Engineer: The target is the heterocyst frequency control protein PatD from Planktothrix, or perhaps one domain of it. The site is awkward: a strip of greasy helix hemmed in by charges of both signs, next to a polar loop. A binder has to bury the grease without stranding the charges. Here is the target sequence: MLSKSTSQAIDQFQNTLKQLHTTLILVPFDSTDLKQTFQQAKVTFQTQIMGINESDFDPPVESKIQSYLTETHKQMRLLEMDLKFLQASHQSATFRTRLTQIQNRLDLLLSYGEAILKDV

The binder is a 91-residue minibinder, and this is the starting design: SSKEERIEIILQALFEAIEEAFDMVGDDPFIRKMKKELKKTFEKGDNKKLAKAIKKYIKELEKLKKKDKKHAEFYQKAIRGLELLLEEVEK

Predicted starting complex, target first:
Amino acid sequence: MLSKSTSQAIDQFQNTLKQLHTTLILVPFDSTDLKQTFQQAKVTFQTQIMGINESDFDPPVESKIQSYLTETHKQMRLLEMDLKFLQASHQSATFRTRLTQIQNRLDLLLSYGEAILKDV
Amino acid sequence: SSKEERIEIILQALFEAIEEAFDMVGDDPFIRKMKKELKKTFEKGDNKKLAKAIKKYIKELEKLKKKDKKHAEFYQKAIRGLELLLEEVEK
Repeated sequence: MLSKSTSQAIDQFQNTLKQLHTTLILVPFDSTDLKQTFQQAKVTFQTQIMGINESDFDPPVESKIQSYLTETHKQMRLLEMDLKFLQASHQSATFRTRLTQIQNRLDLLLSYGEAILKDV
Repeated sequence: SSKEERIEIILQALFEAIEEAFDMVGDDPFIRKMKKELKKTFEKGDNKKLAKAIKKYIKELEKLKKKDKKHAEFYQKAIRGLELLLEEVEK
């Protein structure tokens, strides 16, 4: 069972991901707004999520938290690369494909948080 | 020129993205060599040499992607960044 503080941290992070998703839906998006919204998600992840200690939880919850932390960390690094390239090259023929890939990555990240909050 | 400015923007984004993404694997001599060569070649202003270097490193990253499947997605993102750079260099 997730502690209240752990559930609140994950929920705060989910809200930052939803804000980022909304920013990318509003095309053309503001480059400054995108940078700020991603930075908020990154800071929330670093300060609220990376500090979660899965060993504080019983084994079935511990295993689910470990999977969540590992996969979310990986996807956040890939997301950062995606966004840097999106902003560096707006006029590339691949811009729309890269934007769609970012939206799919955000959906994946959101699904991870939804699963851990629902199952635990 | 505006071309060199666009190349520099993409090059900087590539280095920042690679640094953020590969931080968990530690200091990598290959990544350090690639950054040094691309930066040096860009600063000399020789776009033909820069394009040749980019193509070389795409091939080397493809080999690493096959060899180190655990990090394949990160190698693919670095390849995508180099492809964006090459597109601008060859305009």

How does it sit on the site?

Analyst: With two helices. On the target, M81, F85 and A88 offer grease, K74, R77, K84, R98 and R105 are positive, D82 is negative, and S89 to S92 form a polar loop. The binder's helix 1 lays I9, I10, L14, A17 and A21 along the greasy strip, while its E16 pairs with target K84. Helix 4 adds E73, F74, K77, L84 and E87. Keep in mind that everything here, poses and outcomes alike, is computed; nothing is measured.

Engineer: Start with helix 1. Is E16->L tolerated without loss of affinity?

Analyst: No, predicted affinity drops by a large margin, so the working design keeps E16. That glutamate packs against target K84 and forms a salt bridge with it. The leucine variant gets no reliable pose, so its new contacts can't be read. The likely reason is charge: leucine has none to offer a lysine.

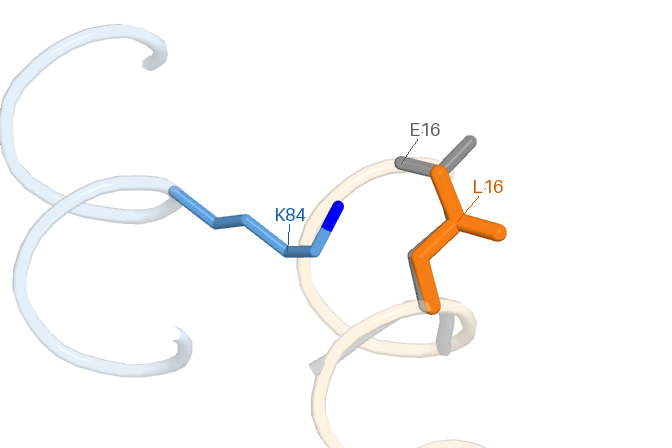
E16->L on the binder, laid onto the earlier design's pose, with the old side chain in gray, the new one in orange and target K84 in blue. In every panel, a dashed line is a polar contact in that particular model; the description keeps to bonds found in a majority of the models.

Engineer: Further along the same helix, would you keep the A21->S variant or drop it?

Analyst: Drop it; predicted binding suffers badly, and A21 stays. The alanine packs on target M81. Serine is nearly as small, but the model finds no trustworthy placement for the variant. Perhaps a polar hydroxyl is a poor neighbor for a greasy methionine, though without a pose that remains a guess.

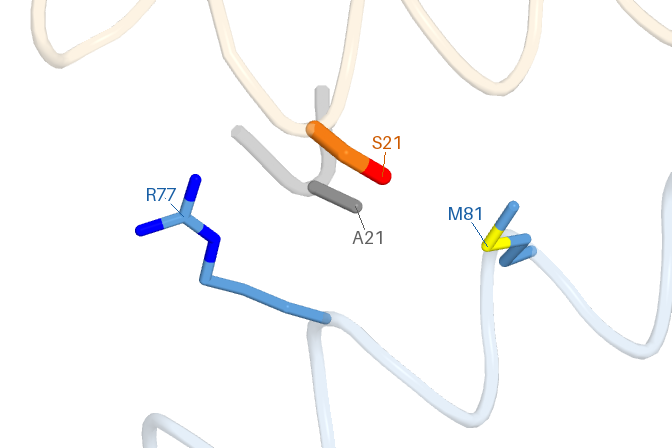
A21->S on the binder, with target R77 and M81.

Engineer: Back to position 16 with a polar side chain. Does E16->Q bring about stronger binding than that of the working design?

Analyst: No, binding is predicted to be much weaker, and E16 stays again. Glutamine has nearly the shape of glutamate but no charge, so it can't make the salt bridge to target K84. This variant has no dependable pose either. With leucine and glutamine both failing, the inference is that the negative charge itself matters here.

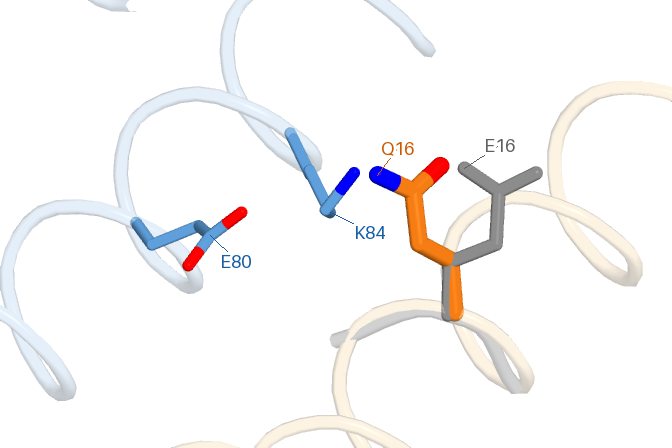
E16->Q on the binder, laid onto the earlier design's pose, with target E80 and K84.

Engineer: Now helix 4. Is R80->E, a full reversal of charge, tolerated without loss of affinity?

Analyst: Yes, and predicted affinity even improves, by a clear step. The working design now carries E80. The old arginine only grazes target Q101; the new glutamate sits just as lightly near target R98. An acid near a basic residue is a plausible gain, but the contact is slight. Elsewhere, binder A13 begins packing on target K84, and K77 no longer packs on D82.

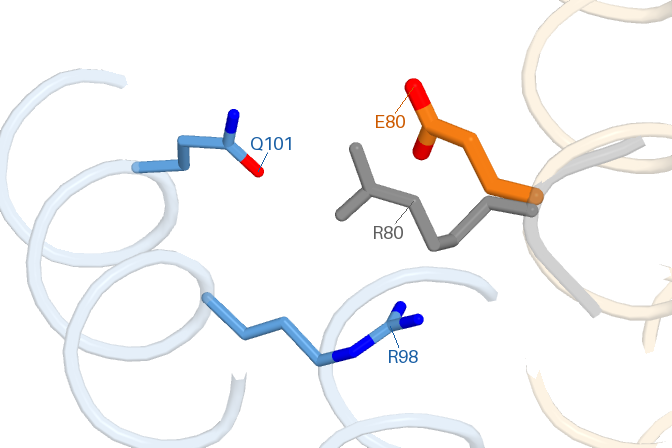
R80->E on the binder, with target R98 and Q101.

Engineer: With E80 in place, go to the far end of helix 4. Would you keep the V89->A variant or drop it?

Analyst: Keep it; binding is predicted to improve greatly, and A89 joins E80 in the working design. The contacts don't directly explain it, because neither valine nor alanine holds steady contact with the target. What changes is elsewhere: A13 now packs on target M81 as well, and E73 gains a salt bridge with target R105. Why a distant swap should bring those about is unresolved.

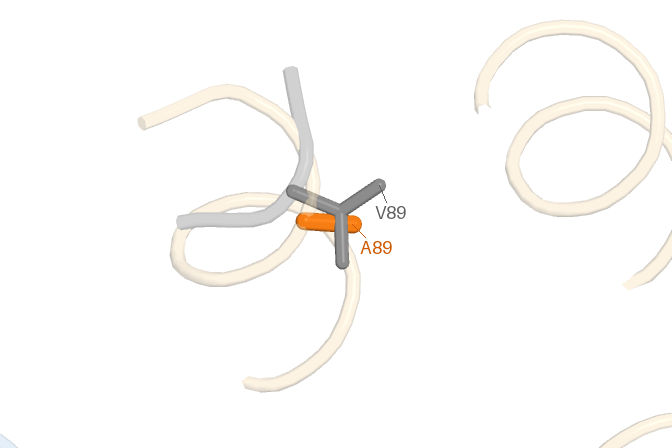
V89->A on the binder, with no target residue close enough to be drawn.

Engineer: On helix 1, does I9->L bring about stronger binding than that of the working design?

Analyst: No; predicted binding matches the reference, so the design stays with I9. The isoleucine packs on target K84 and Q87, and the leucine does the same. The two are greasy side chains of equal size, which probably explains why the exchange is neutral.

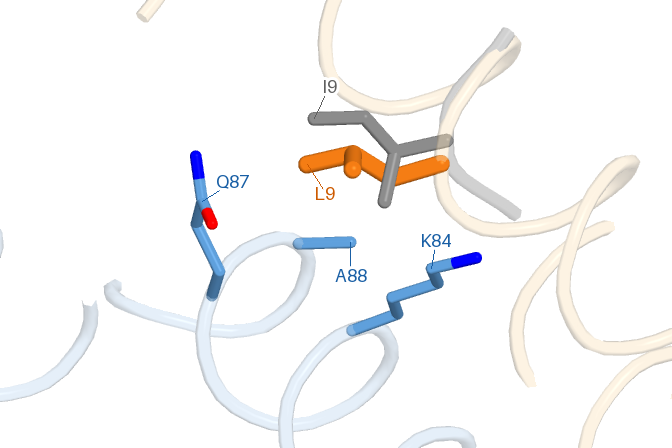
I9->L on the binder, with target K84, Q87 and A88.

Engineer: Then L84, on helix 4. Is L84->M tolerated without loss of affinity?

Analyst: No, the model expects a heavy loss, and L84 stays. The leucine packs on target F85 and S89. Methionine still reaches F85 and adds A88 and R98, yet helix 1 pays: R6 loses A88, and I9 loses both K84 and Q87. Methionine's longer, more flexible chain may simply fit less well here.

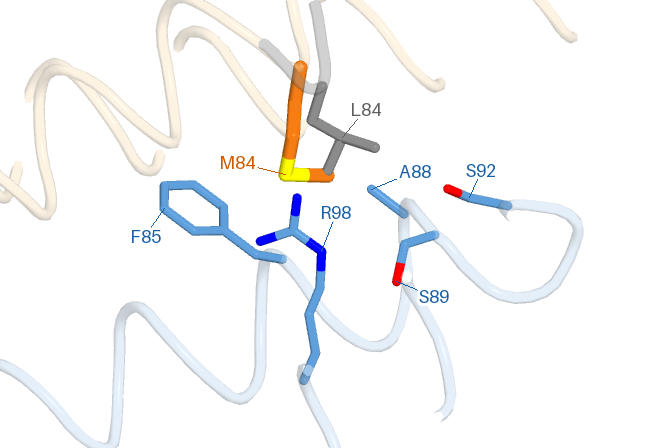
L84->M on the binder, with target F85, A88, S89, S92 and R98.

Engineer: E80 is itself a newcomer. Would you keep the E80->V variant or drop it?

Analyst: Drop it; binding is predicted to suffer, so E80 stays. The glutamate sits uncomfortably close to target D82, which is also negative. Valine removes that tension and lightly touches F85 and R98, while I9, I10 and L14 gain packing on A88, S89 and F85 respectively. Against that, R6 loses A88, and I9 loses K84 and Q87. One possible reason for the decline is that valine has no charge to offer the basic R98.

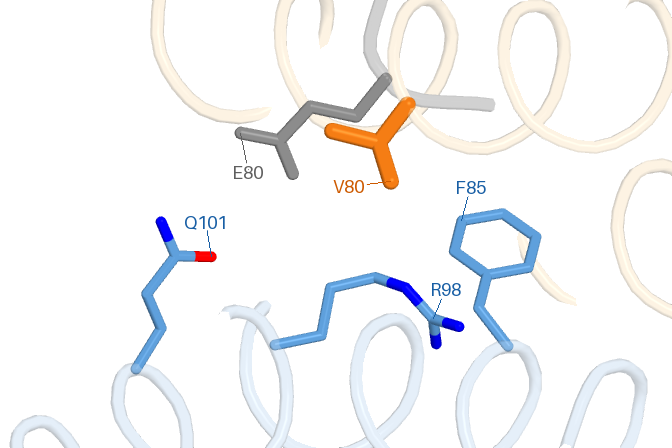
E80->V on the binder, with target F85, R98 and Q101.

Engineer: K77 faces the greasy strip from helix 4. Does a greasy K77->V bring about stronger binding than that of the working design?

Analyst: No, predicted binding weakens severely, and K77 stays. The lysine packs on target L78, M81 and F85 and forms a salt bridge with D82, despite having the like-charged R105 nearby. Valine keeps all three packing contacts but loses the salt bridge, the likeliest culprit. Helix 1 also shifts: R6 leaves A88 and I9 leaves K84 and Q87, while L14 gains F85 and E16 packs on K84.

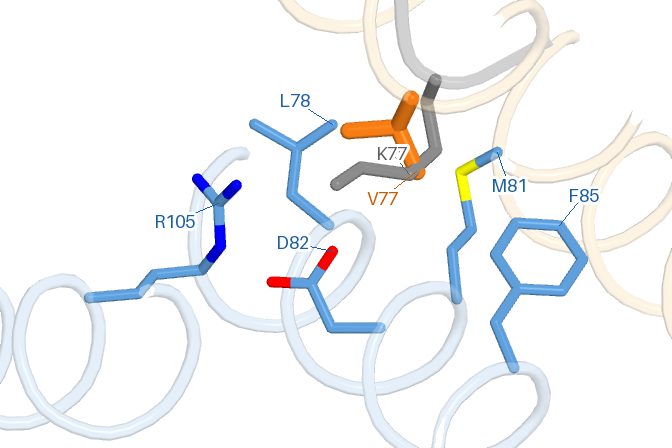
K77->V on the binder, with target L78, M81, D82, F85 and R105.

Engineer: Back to position 84 with a shorter side chain. Is L84->V tolerated without loss of affinity?

Analyst: No, affinity is predicted to fall sharply, so L84 stays. Valine keeps target S89 and picks up R98, but gives up F85. It is probably too short to fill leucine's place. I9 also loses Q87, and A13 loses M81.

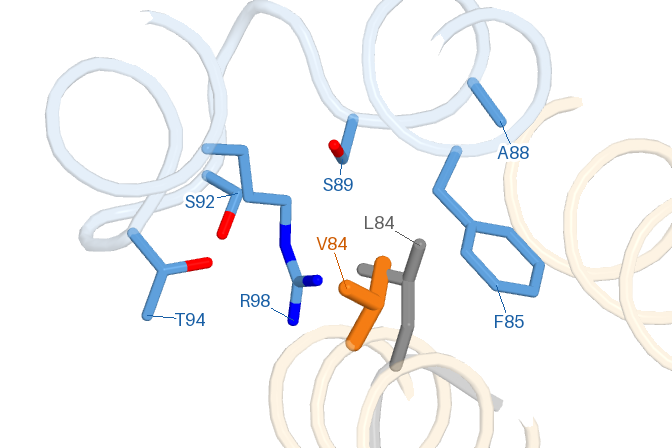
L84->V on the binder, with target F85, A88, S89, S92, T94 and R98.

Engineer: A13 is small. Would you keep the A13->E variant or drop it?

Analyst: Drop it; predicted binding suffers greatly, and A13 stays. The alanine tucks against target M81, K84 and F85. The glutamate abandons all three and forms a salt bridge with target K35 instead. A charged side chain is probably a poor match for M81 and F85. R6 and I9 lose their packing on A88, K84 and Q87, and although L14 gains F85, that doesn't make up for it.

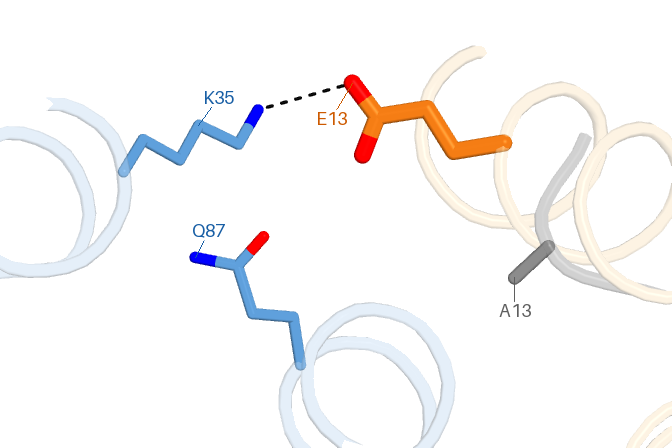
A13->E on the binder, with the old binder laid onto the new pose and target K35 and Q87 shown.

Engineer: Try an aromatic at position 77. Does K77->Y bring about stronger binding than that of the working design?

Analyst: No, much weaker binding is expected, and K77 stays. The variant has no credible pose, so its contacts are unknown. Tyrosine can pack on grease, but it lacks the positive charge that lysine offers target D82, which may be what costs it.

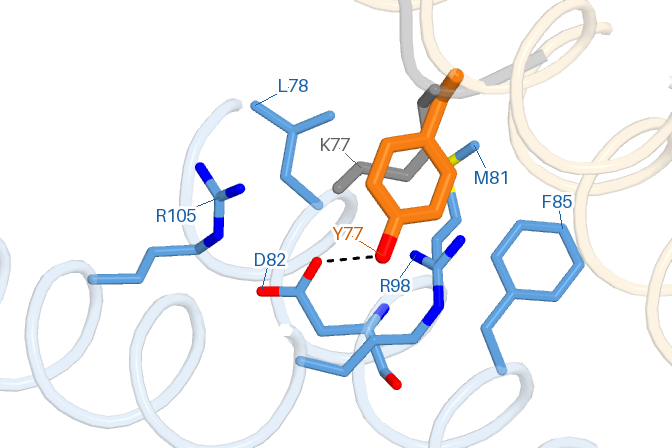
K77->Y on the binder, with target L78, M81, D82, F85, R98 and R105.

Engineer: Leucine is closer to lysine in size. Is K77->L tolerated without loss of affinity?

Analyst: No, a large loss of affinity is predicted, and K77 stays once more. Leucine packs on target L78, M81 and D82 but loses F85 and the salt bridge. Again the missing charge is the simplest reading, since valine, tyrosine and leucine all lack it. R6 and I9 also lose their packing on A88, K84 and Q87, though M24 gains R77.

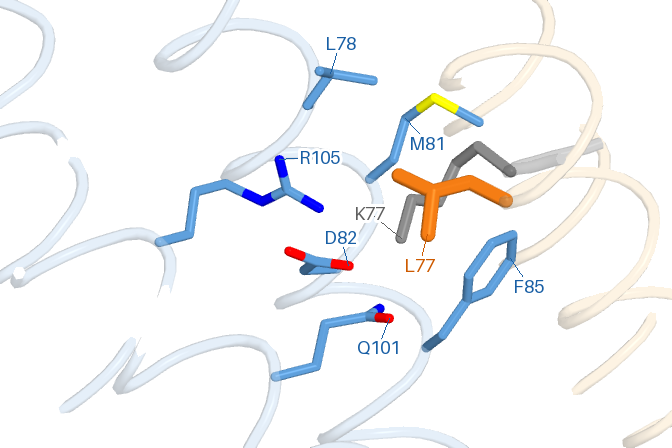
K77->L on the binder, with target L78, M81, D82, F85, Q101 and R105.

Engineer: Now the binder's last residue, in a loop. Would you keep the K91->T variant or drop it?

Analyst: Either way; predicted binding doesn't shift, so the working design simply keeps K91. Lysine and threonine both just brush target Q91, so there is probably little to lose. Other contacts trade places: R6 packs on and hydrogen-bonds to target H90, and E80 forms a salt bridge with R98, while L84 loses S89 and E87 loses its hydrogen bond to S92.

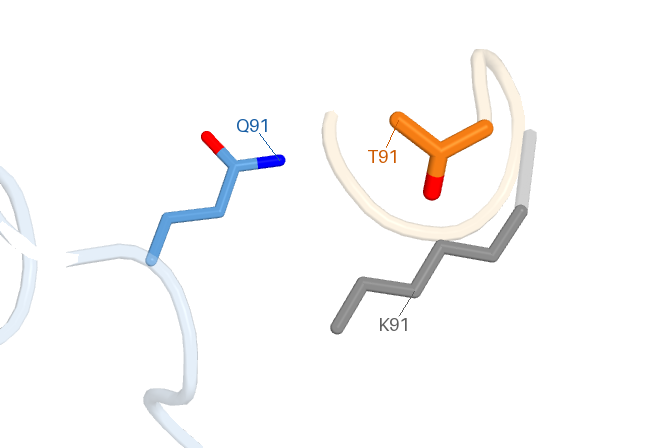
K91->T on the binder, with target Q91.

Engineer: At the start of helix 1, does R6->F bring about stronger binding than that of the working design?

Analyst: No, binding is predicted to weaken markedly, and R6 stays. The arginine packs on target A88; the phenylalanine packs on Q91 instead. That sets a greasy ring against a polar side chain, a plausible mismatch. I9 loses K84 and Q87, and I10 loses A88. E16 packs on K84 and E20's backbone hydrogen-bonds to R77, but neither rescues the variant.

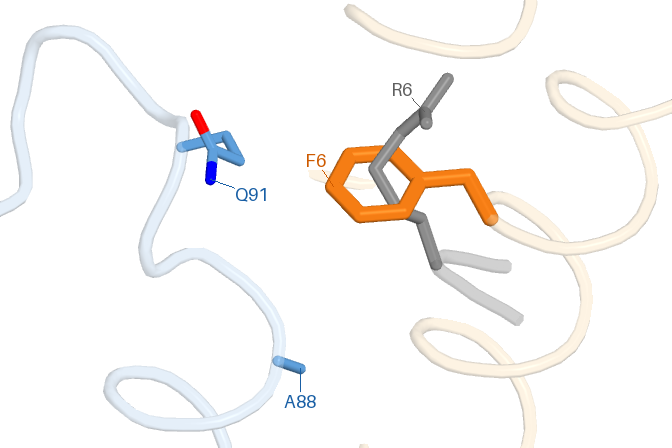
R6->F on the binder, with the old binder laid onto the new pose and target A88 and Q91 shown.

Engineer: Position 84 again, larger this time. Is L84->Y tolerated without loss of affinity?

Analyst: No, the prediction is a large loss, and L84 stays. Tyrosine's side chain hydrogen-bonds to the backbone of target A88 and packs on S89 and T94, but leucine's packing on F85 is gone. Tyrosine is probably too bulky and polar for this spot. L14 does pick up F85, yet R6 loses A88 and I9 loses K84 and Q87.

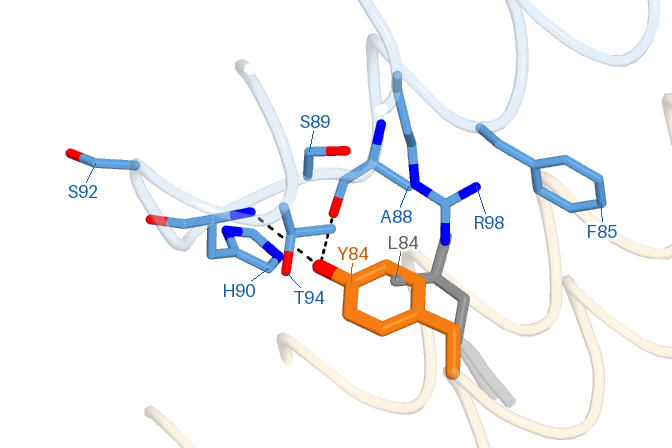
L84->Y on the binder, with target F85, A88, S89, H90, S92, T94 and R98.

Engineer: G81 has almost no side chain. Would you keep the G81->M variant or drop it?

Analyst: Drop it; binding is predicted to suffer heavily, and G81 stays. Glycine hardly meets target F85, whereas methionine packs on it. That local gain comes with losses on helix 1: R6 leaves A88, I9 leaves Q87 and A13 leaves M81. The added bulk may be pushing the helices out of their best fit.

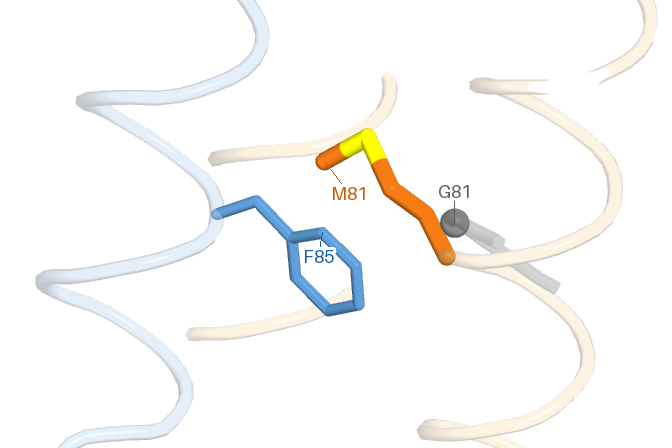
G81->M on the binder, with target F85.

Engineer: So which design is the overall best?

Analyst: The one carrying R80->E and V89->A, predicted to bind far better than the start. Its sequence is: SSKEERIEIILQALFEAIEEAFDMVGDDPFIRKMKKELKKTFEKGDNKKLAKAIKKYIKELEKLKKKDKKHAEFYQKAIEGLELLLEEAEK

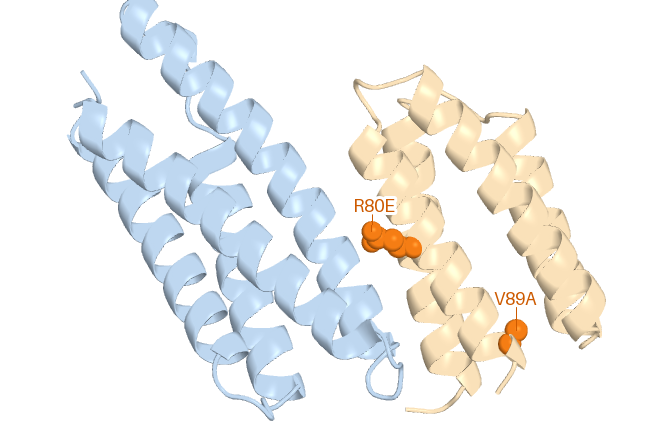
The whole final complex, with the target in pale blue, the binder in pale orange and the side chains that differ from the start as orange spheres.

Engineer: What does this target want from a binder, then?

Analyst: The predictions favor greasy packing with charges placed to match. On helix 1, position 16 wants a negative charge for target K84; neither leucine nor glutamine replaces it. Position 9 accepts isoleucine or leucine against K84 and Q87. Positions 13 and 21 favor alanine near M81, with glutamate failing at the first and serine at the second. R6 is preferred to phenylalanine beside A88.

On helix 4, K77 does two jobs, packing on L78, M81 and F85 while pairing with D82, and no uncharged substitute tried does both. L84 wants to be leucine against F85 and S89: methionine, valine and tyrosine all do much worse. Position 80 favors glutamate over arginine or valine, although its contacts are slight. Alanine beats valine at 89 for reasons the contacts leave open, and position 91 seems indifferent between lysine and threonine.

Engineer: And what should a designer avoid?

Analyst: Trading a matched charge for grease, putting a charge where A13 sits, or adding bulk at G81. Be wary, too, of judging a swap by its own new contacts: methionine at 81 and at 84 both pack on F85, and both are predicted to bind far worse as contacts on helix 1 fall away. E73, F74, E20 and E87 also appear to help hold the modelled interface, but no swap tests them, so their importance is only inferred.